The target was a bacterial TLDc domain-containing protein, of which the sequence used may represent a single domain. Its site combined a helical surface, bearing both hydrophobic and charged side chains, with an adjoining loop and strand.

Target sequence: MRIVKMERRSGGCDYWAIASSSYKTSNLWGFLSQLQSNTDVLIAMAKESDMNGCLNMFHIFTVESNVYIGCVCNKFTPEKCILLKDDTRYFFKTTKQGFINLAHQWVKIYEQGPPGISIEEVSSDEWQVESMTKQDIEHYKELADRKTGLILGGTARNEKNDASIQQ

The binder was a nanobody (VHH), numbered sequentially along its chain, that started as: QVQLVESGGGSVQAGGSLRLSCAASGYTISNYAMAWFRQAPGKGDERVAVIITLLSATNYADSVKGRFTISQDNAKNTVYLQMNSLKPEDTALYYCASRKYGSDIDDYDNWGQGTQVTVSS

Co-folded model of the target and the binder:
């Protein structure tokens, strides 16, 4: 299950991860964070059968029915991207339909301007995007590792079995 | 107030090259998908290329892939279509169009009047 919890930066337009289930969502939330208020570009992308573009260092492209996002723009050749597309160290991958559904939800939730945004994979390549309260944000900041932002299994920290952190 | 003005059309022999320009005024292209369309006599419109300017993301019609290149110059608020290895079949009125990213409408919002390209054998 892929999960990331994001907080809106004070005085800014961008959201940053405060908690995630693994490093495998980093390229997704990094790409979304770099969009800032330009979220409607996701709707324009959703209308194209193919995608191949860059936002800063985030390369986004399609192969068959899948979307790939990696922080490799200007670092990898097109051939290297194809060779390594399934390596989760370099690329976030989801289905094209999953990305379209995620994108429409992100645009809708972003327009509400919540203190935080939650992205969860609720089943394989099926995404749910929801607003978070300030209480939710503080809860996940307490759960996440202070250096990495990782939460094991997407709920509680895997140290000392502290039931008071349980959601 | 929004206006798109094409230039660079003309006549060229097969195998030649032309570069079309589409200058936008009244808005910045950075918030738009920009496209080139063509209409040959007796045929419907064909979108030959599109660029999503924020990402520099491009897509092409199969008939022109590998021969045509769409590009942007944000400082000049202009989109280009570099057309190489031109064929007589490429003879058409070429015009540009723009669409806002968040539009729920599939149609483009603004259209230029076009520039003629004629490719002789």
């Amino acid at each position: 299950m892929r999960i990331v919890k994001m907080e809106r930066r004070s005085g800014g337009c961008d959201y940053w991860a405060i908690a995630s289930s693994s490093y495998k969502t980093s390229n997704l939330w990094g790409f979304l964070s770099q969009l800032q208020s330009n979220t409607d570009v996701l709707i324009a992308m959703a209308k194209e059968s193919d995608m191949n573009g860059c936002l800063n260092m985030f390369h986004i492209f399609t192969v068959e029915s899948n979307v790939y996002i990696g922080c490799v723009c200007n670092k990898f050749t097109p051939e290297k991207c194809i060779l390594l597309k399934d390596d989760t160290r370099y690329f976030f991958k989801t289905t094209k339909q999953g990305f379209i559904n995620l994108a429409h939800q992100w645009v809708k939730i972003y327009e509400q301007g919540p203190p935080g945004i939650s992205i969860e994979e609720v089943s394989s390549d099926e995404w749910q995007v929801e607003s978070m309260t300030k209480q939710d944000i503080e809860h996940y900041k307490e759960l996440a590792d202070r250096k990495t932002g990782l939460i094991l299994g997407g709920t509680a920290r895997n140290e000392k079995n502290d039931a008071s952190i349980q959601q | 107030q929004v206006q798109l003005v094409e230039s660079g059309g003309g006549s060229v022999q097969a195998g030649g090259s032309l570069r079309l320009s589409c200058a936008a005024s009244g808005y910045t292209i950075s918030n738009y998908a920009m496209a080139w369309f063509r209409q040959a006599p007796g045929k419907g419109d064909e979108r030959v290329a599109v660029i999503i300017t924020l990402l520099s993301a491009t897509n092409y019609a199969d008939s022109v892939k590998g021969r045509f290149t769409i590009s942007q110059d944000n400082a000049k608020n202009t989109v280009y279509l570099q057309m190489n290895s031109l064929k007589p079949e490429d003879t058409a009125l070429y015009y540009c169009a723009s669409r806002k990213y968040g539009s729920d409408i599939d149609d483009y919002d603004n259209w230029g009047q076009g520039t003629q390209v004629t490719v002789s054998s």

All structures and effects on binding were computed rather than measured, and may be mistaken. Each round made replacements in the best design so far, called the reference, and was compared with it.

Round 1 tested I52->L + S103->I. I52, in CDR2, rested on target A44 and M45, while S103, in CDR3, had a backbone hydrogen bond to target K47. Predicted binding was much weaker. The variant could not be placed reliably on the target, so contacts offered no explanation.

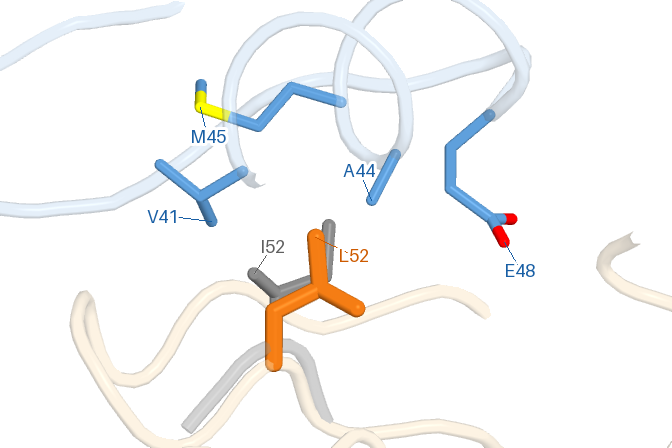
I52->L near target V41, A44, M45 and E48, with the old side chain gray, the new one orange and target residues blue. Dashes in these pictures mark polar contacts in a single prediction; a bond that most other predictions lack is treated as absent in the text.

Round 2 made R99->S + D104->G in CDR3. R99 lay near the like-charged target K47, which D104 grazed. The result was a large predicted loss, with no dependable pose. Any relief of repulsion may have been outweighed by a more flexible loop.

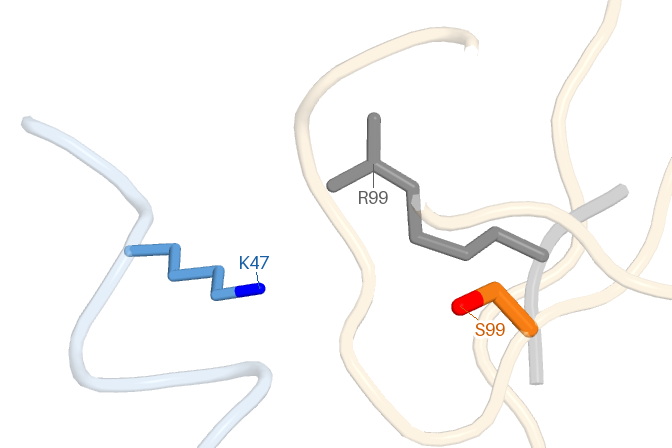
R99->S beside target K47.

In round 3, N59->E + I105->F changed a CDR2 residue hydrogen-bonded to target E48 and a CDR3 residue that brushed target K47. The pair was predicted to be very harmful, and the binding mode became uncertain. Glutamate beside E48 may have been repelled, although its effect was not isolated.

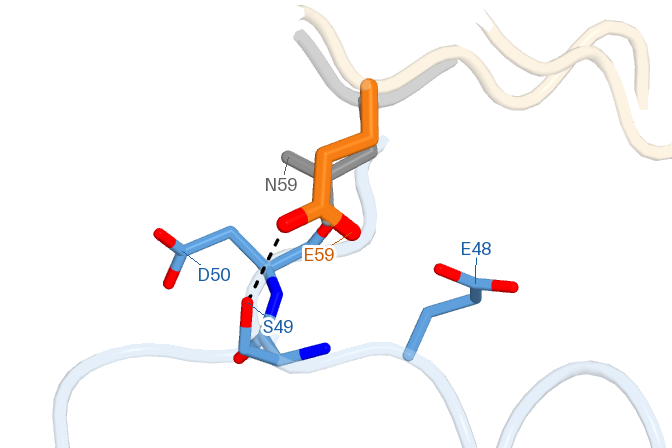
N59->E near target E48, S49 and D50.

Round 4 combined S56->T + R99->K. S56, in CDR2, lightly touched target N52, and R99 sat near target K47. The variant scored below the reference. T56 only skimmed target N52 and C54, K99 found no steady partner, and binder Y101 lost its backbone hydrogen bond with target A44, suggesting that CDR3 had shifted.

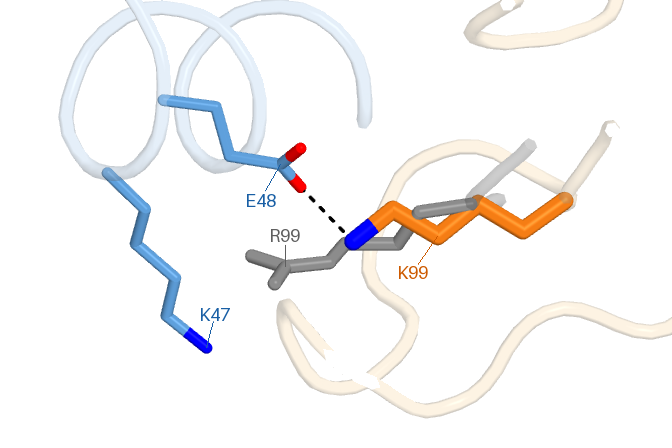
R99->K with target K47 and E48.

Round 5 introduced L55->M + N59->F in CDR2. Binder L55 lay against target V41, M45, C54 and L55 and shared a backbone hydrogen bond with C54; N59 hydrogen-bonded to target E48. The predicted effect was strongly negative. No reliable complex emerged, but phenylalanine's inability to make that side-chain bond may have contributed.

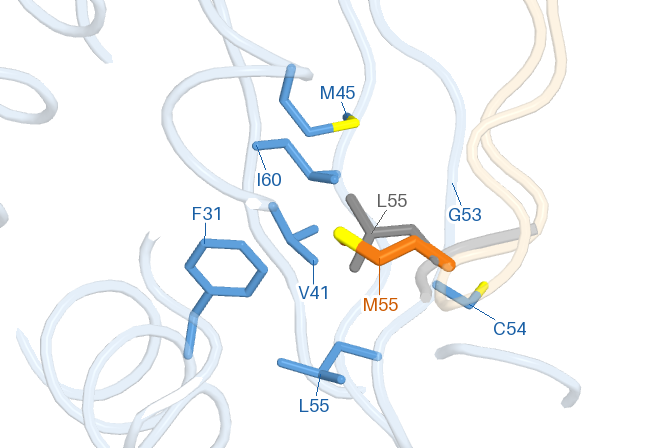
L55->M among target F31, V41, M45, C54 and L55.

Round 6 tried L55->S + S56->A, replacing the same leucine and its neighbour, which grazed target N52. This scored far below the reference and gave no settled pose. A small, polar serine probably covered the hydrophobic patch poorly.

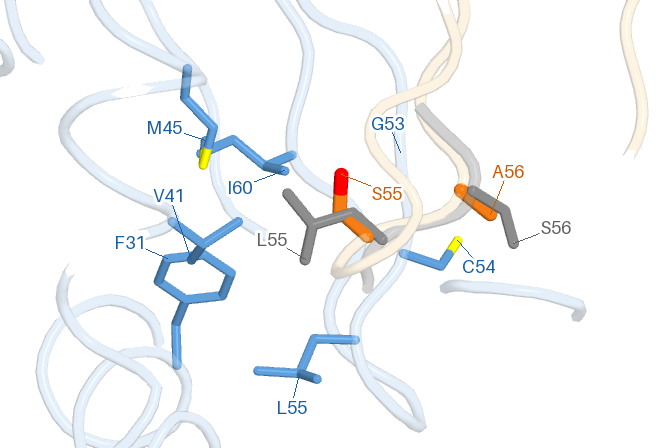
L55->S + S56->A laid onto the earlier design's pose, near target V41, M45, C54 and L55.

Round 7 made I52->M + I105->D, where I52 contacted target A44 and M45 and I105 brushed target K47. Predicted binding was weaker. M52 additionally reached target E48, and D105 stayed marginal. Binder L55 gained target F31, and binder K65 formed a salt bridge with target D50. These added contacts did not explain the loss.

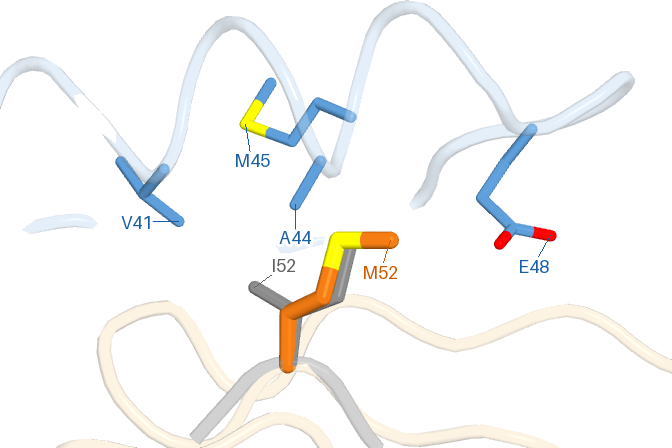
I52->M beside target V41, A44, M45 and E48.

Round 8 paired A57->Y + Y101->E. A57, in CDR2, skimmed target N52 and G53. Y101, in CDR3, covered target D40, V41 and A44, with a backbone hydrogen bond to A44. A large predicted loss followed, without a trustworthy pose. Tyrosine may have crowded the strand, or glutamate may have been repelled by D40.

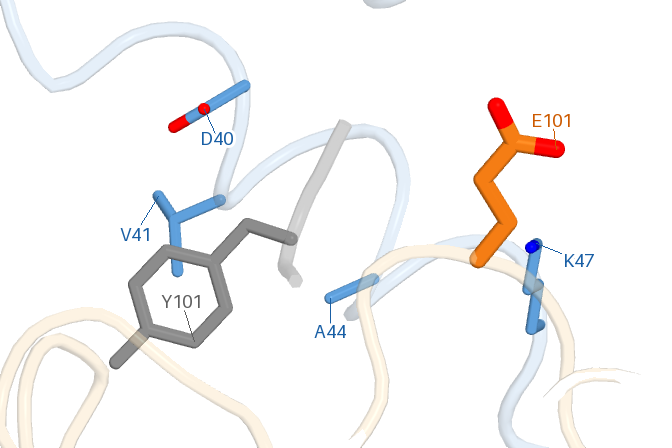
Y101->E laid onto the earlier design's pose, near target D40, V41, A44 and K47.

Round 9 tested L55->F + G102->R. Binder L55 occupied the patch around target V41 and M45, while G102, in CDR3, scarcely reached target D40 and I43. The pair was predicted to be helpful and became the reference. F55 kept leucine's contacts and added target F31, L35, G53 and I60. R102 formed salt bridges with target D40 and E111. Elsewhere, binder T58 gained a backbone hydrogen bond with target N52, binder K65 paired with target D50, and binder R99 no longer lay near target K47. Charge pairing at the acidic patch plausibly helped, although neither replacement was tested alone.

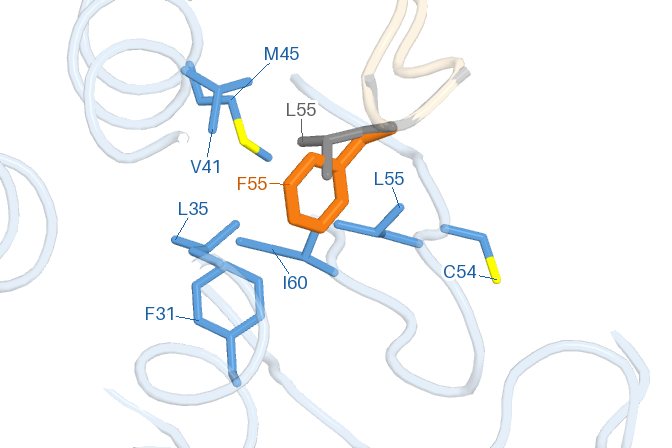
L55->F among target F31, L35, V41, M45 and I60.

Round 10 made S56->N + A57->Y. Both old residues lightly touched target N52 and G53, and S56 also brushed target C54. The predicted effect was strongly negative, and the nanobody's placement was unresolved. As in round 8, tyrosine may have been too bulky beside the strand.

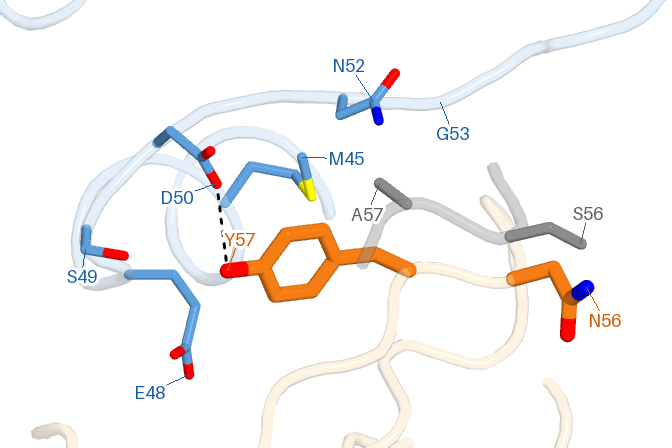
S56->N + A57->Y near target M45, D50, N52 and G53.

In round 11, A57->S + T58->K changed that same alanine and the CDR2 threonine whose backbone bonded to target N52. This brought a predicted gain, and both replacements were carried forward. S57 hydrogen-bonded to the N52 backbone, while K58 only grazed N52. Binder R102 gained contact with target I43, binder N59 traded its hydrogen bond to target E48 for packing, and the salt bridge from binder K65 disappeared. A small hydroxyl group may have suited the strand's exposed backbone.

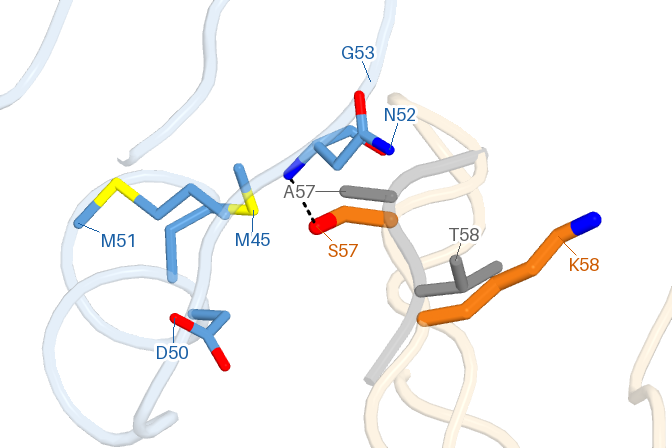
A57->S + T58->K near target M45, D50, N52 and G53.

Round 12 tried L54->M + S56->D in CDR2. L54 leaned on target N38, V41 and L55, and S56 skimmed target N52. The pair was predicted to be harmless but no improvement, so the reference stayed. Both new residues kept the old contacts, suggesting some tolerance at these positions.

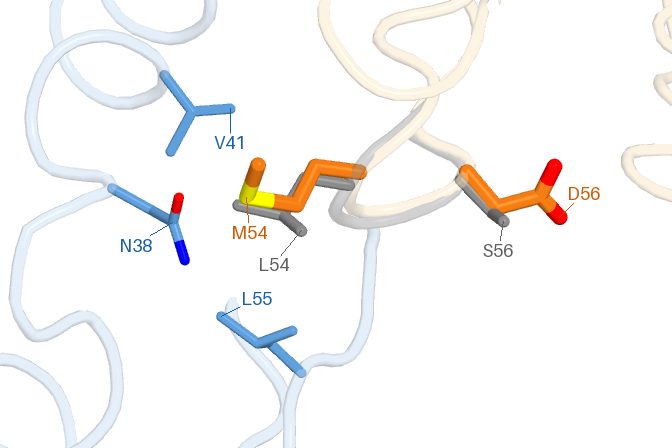
L54->M + S56->D with target N38, V41 and L55.

Round 13 combined F55->L + Y101->K. F55 spanned the hydrophobic patch, including target L35 and I60, and Y101 covered target D40, V41 and A44. Predicted binding was much weaker. Leucine retained most of the patch, but K101 merely brushed D40. Binder D104 and I105 lost their hold on target K47, which again lay near binder R99. Removing the aromatic ring may have unseated CDR3.

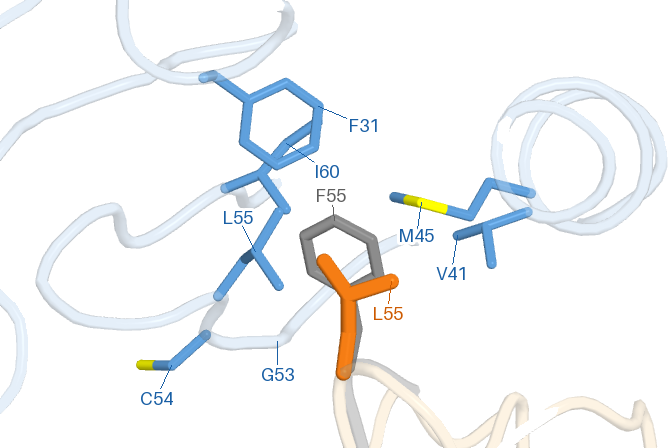
F55->L among target F31, V41, M45, C54 and I60.

Round 14 introduced I52->Y + R102->Y. I52 sat against target A44 and M45; R102 touched target I43 and bridged to target D40 and E111. The variant scored far below the reference and had no reliable pose. Crowding at the helix and lost charge pairing were both plausible causes.

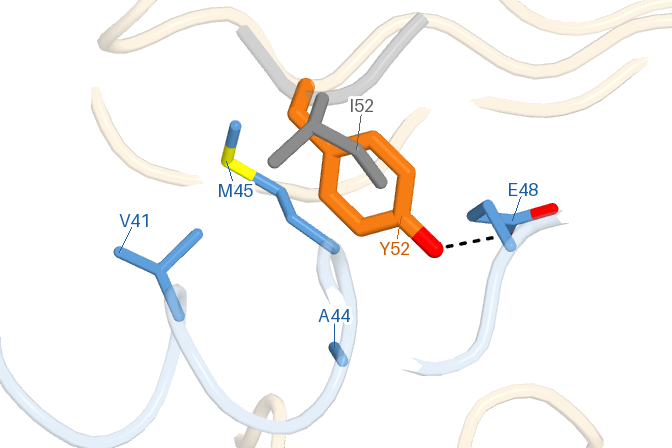
I52->Y beside target V41, A44, M45 and E48.

Round 15 tested F55->L + K58->R. F55 filled the hydrophobic patch, whereas K58 hardly touched target N52. Predicted binding was stronger, and this variant became the reference. Binder L55 contacted target F31, V41, G53 and C54 and kept the backbone hydrogen bond, while R58 remained peripheral. The contacts did not explain the gain, but phenylalanine was evidently dispensable, which pointed to Y101->K as the likelier problem in round 13.

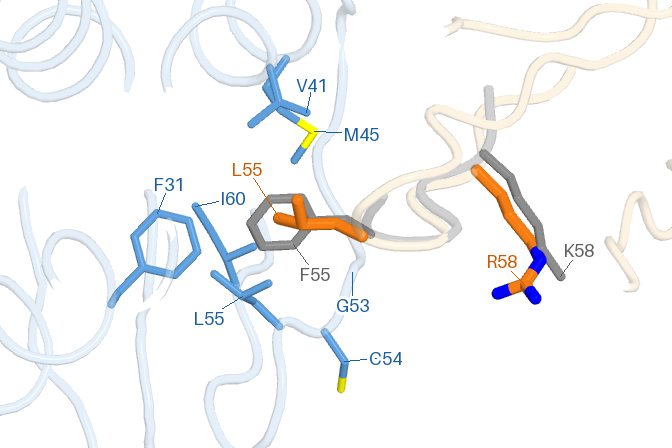
F55->L + K58->R with target F31, V41, M45, G53 and C54.

Round 16 made S57->L + R102->Y. S57 touched target M45 and bonded to the target N52 backbone, and R102 paired with target D40 and E111. The combination was predicted to be very harmful. L57 lay against target M45, M51 and N52 without the hydrogen bond, and Y102 only grazed the helix. Binder L55 also lost target F31 and G53. The added packing probably could not repay the lost polar interactions.

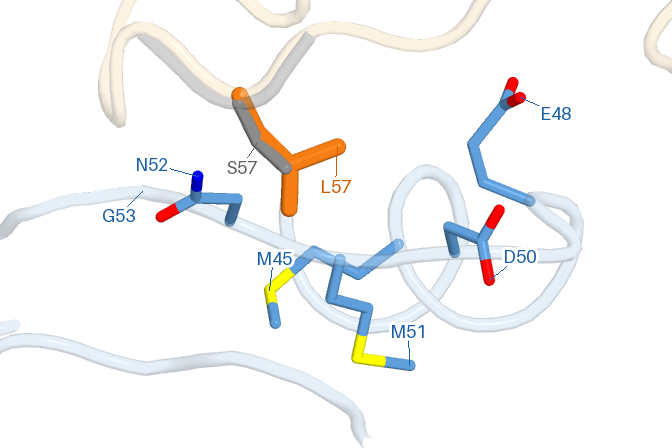
S57->L near target M45, M51, N52 and G53.

The best design was that of round 15, which scored far above the start and carried A57->S + T58->R + G102->R: QVQLVESGGGSVQAGGSLRLSCAASGYTISNYAMAWFRQAPGKGDERVAVIITLLSSRNYADSVKGRFTISQDNAKNTVYLQMNSLKPEDTALYYCASRKYRSDIDDYDNWGQGTQVTVSS

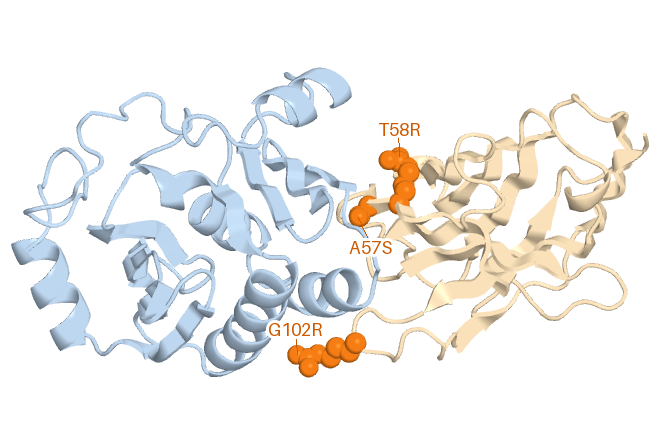
The final complex, with the target pale blue, the binder pale orange and side chains that differ from the start as orange spheres.

Overall, the predictions favored a hydrophobic CDR2 centre: binder I52 on target A44 and M45, leucine or methionine at 54 on target N38 and V41, and leucine or phenylalanine at 55 near target F31, backbone-bonded to target C54. Beside it, they favored small or polar residues, with binder S57 bonding to the target N52 backbone and binder N59 to target S49 and D50. A basic residue at binder position 58 accompanied predicted gains despite little contact.

In CDR3, the favored design laid Y101 along the target helix and set R102 against target D40 and E111. Complementary charges completed the modelled interface: binder framework R47 and CDR3 R99 paired with target E48, and binder D104 with target K47, which also supported binder I105.

Because replacements came in pairs, individual blame remained tentative. The predictions argued against replacing binder I52, placing a small polar residue at 55 or a bulky one at 57, putting an acidic or aromatic residue at 59, exchanging Y101 for a charged residue, and giving up arginine at 99 or 102.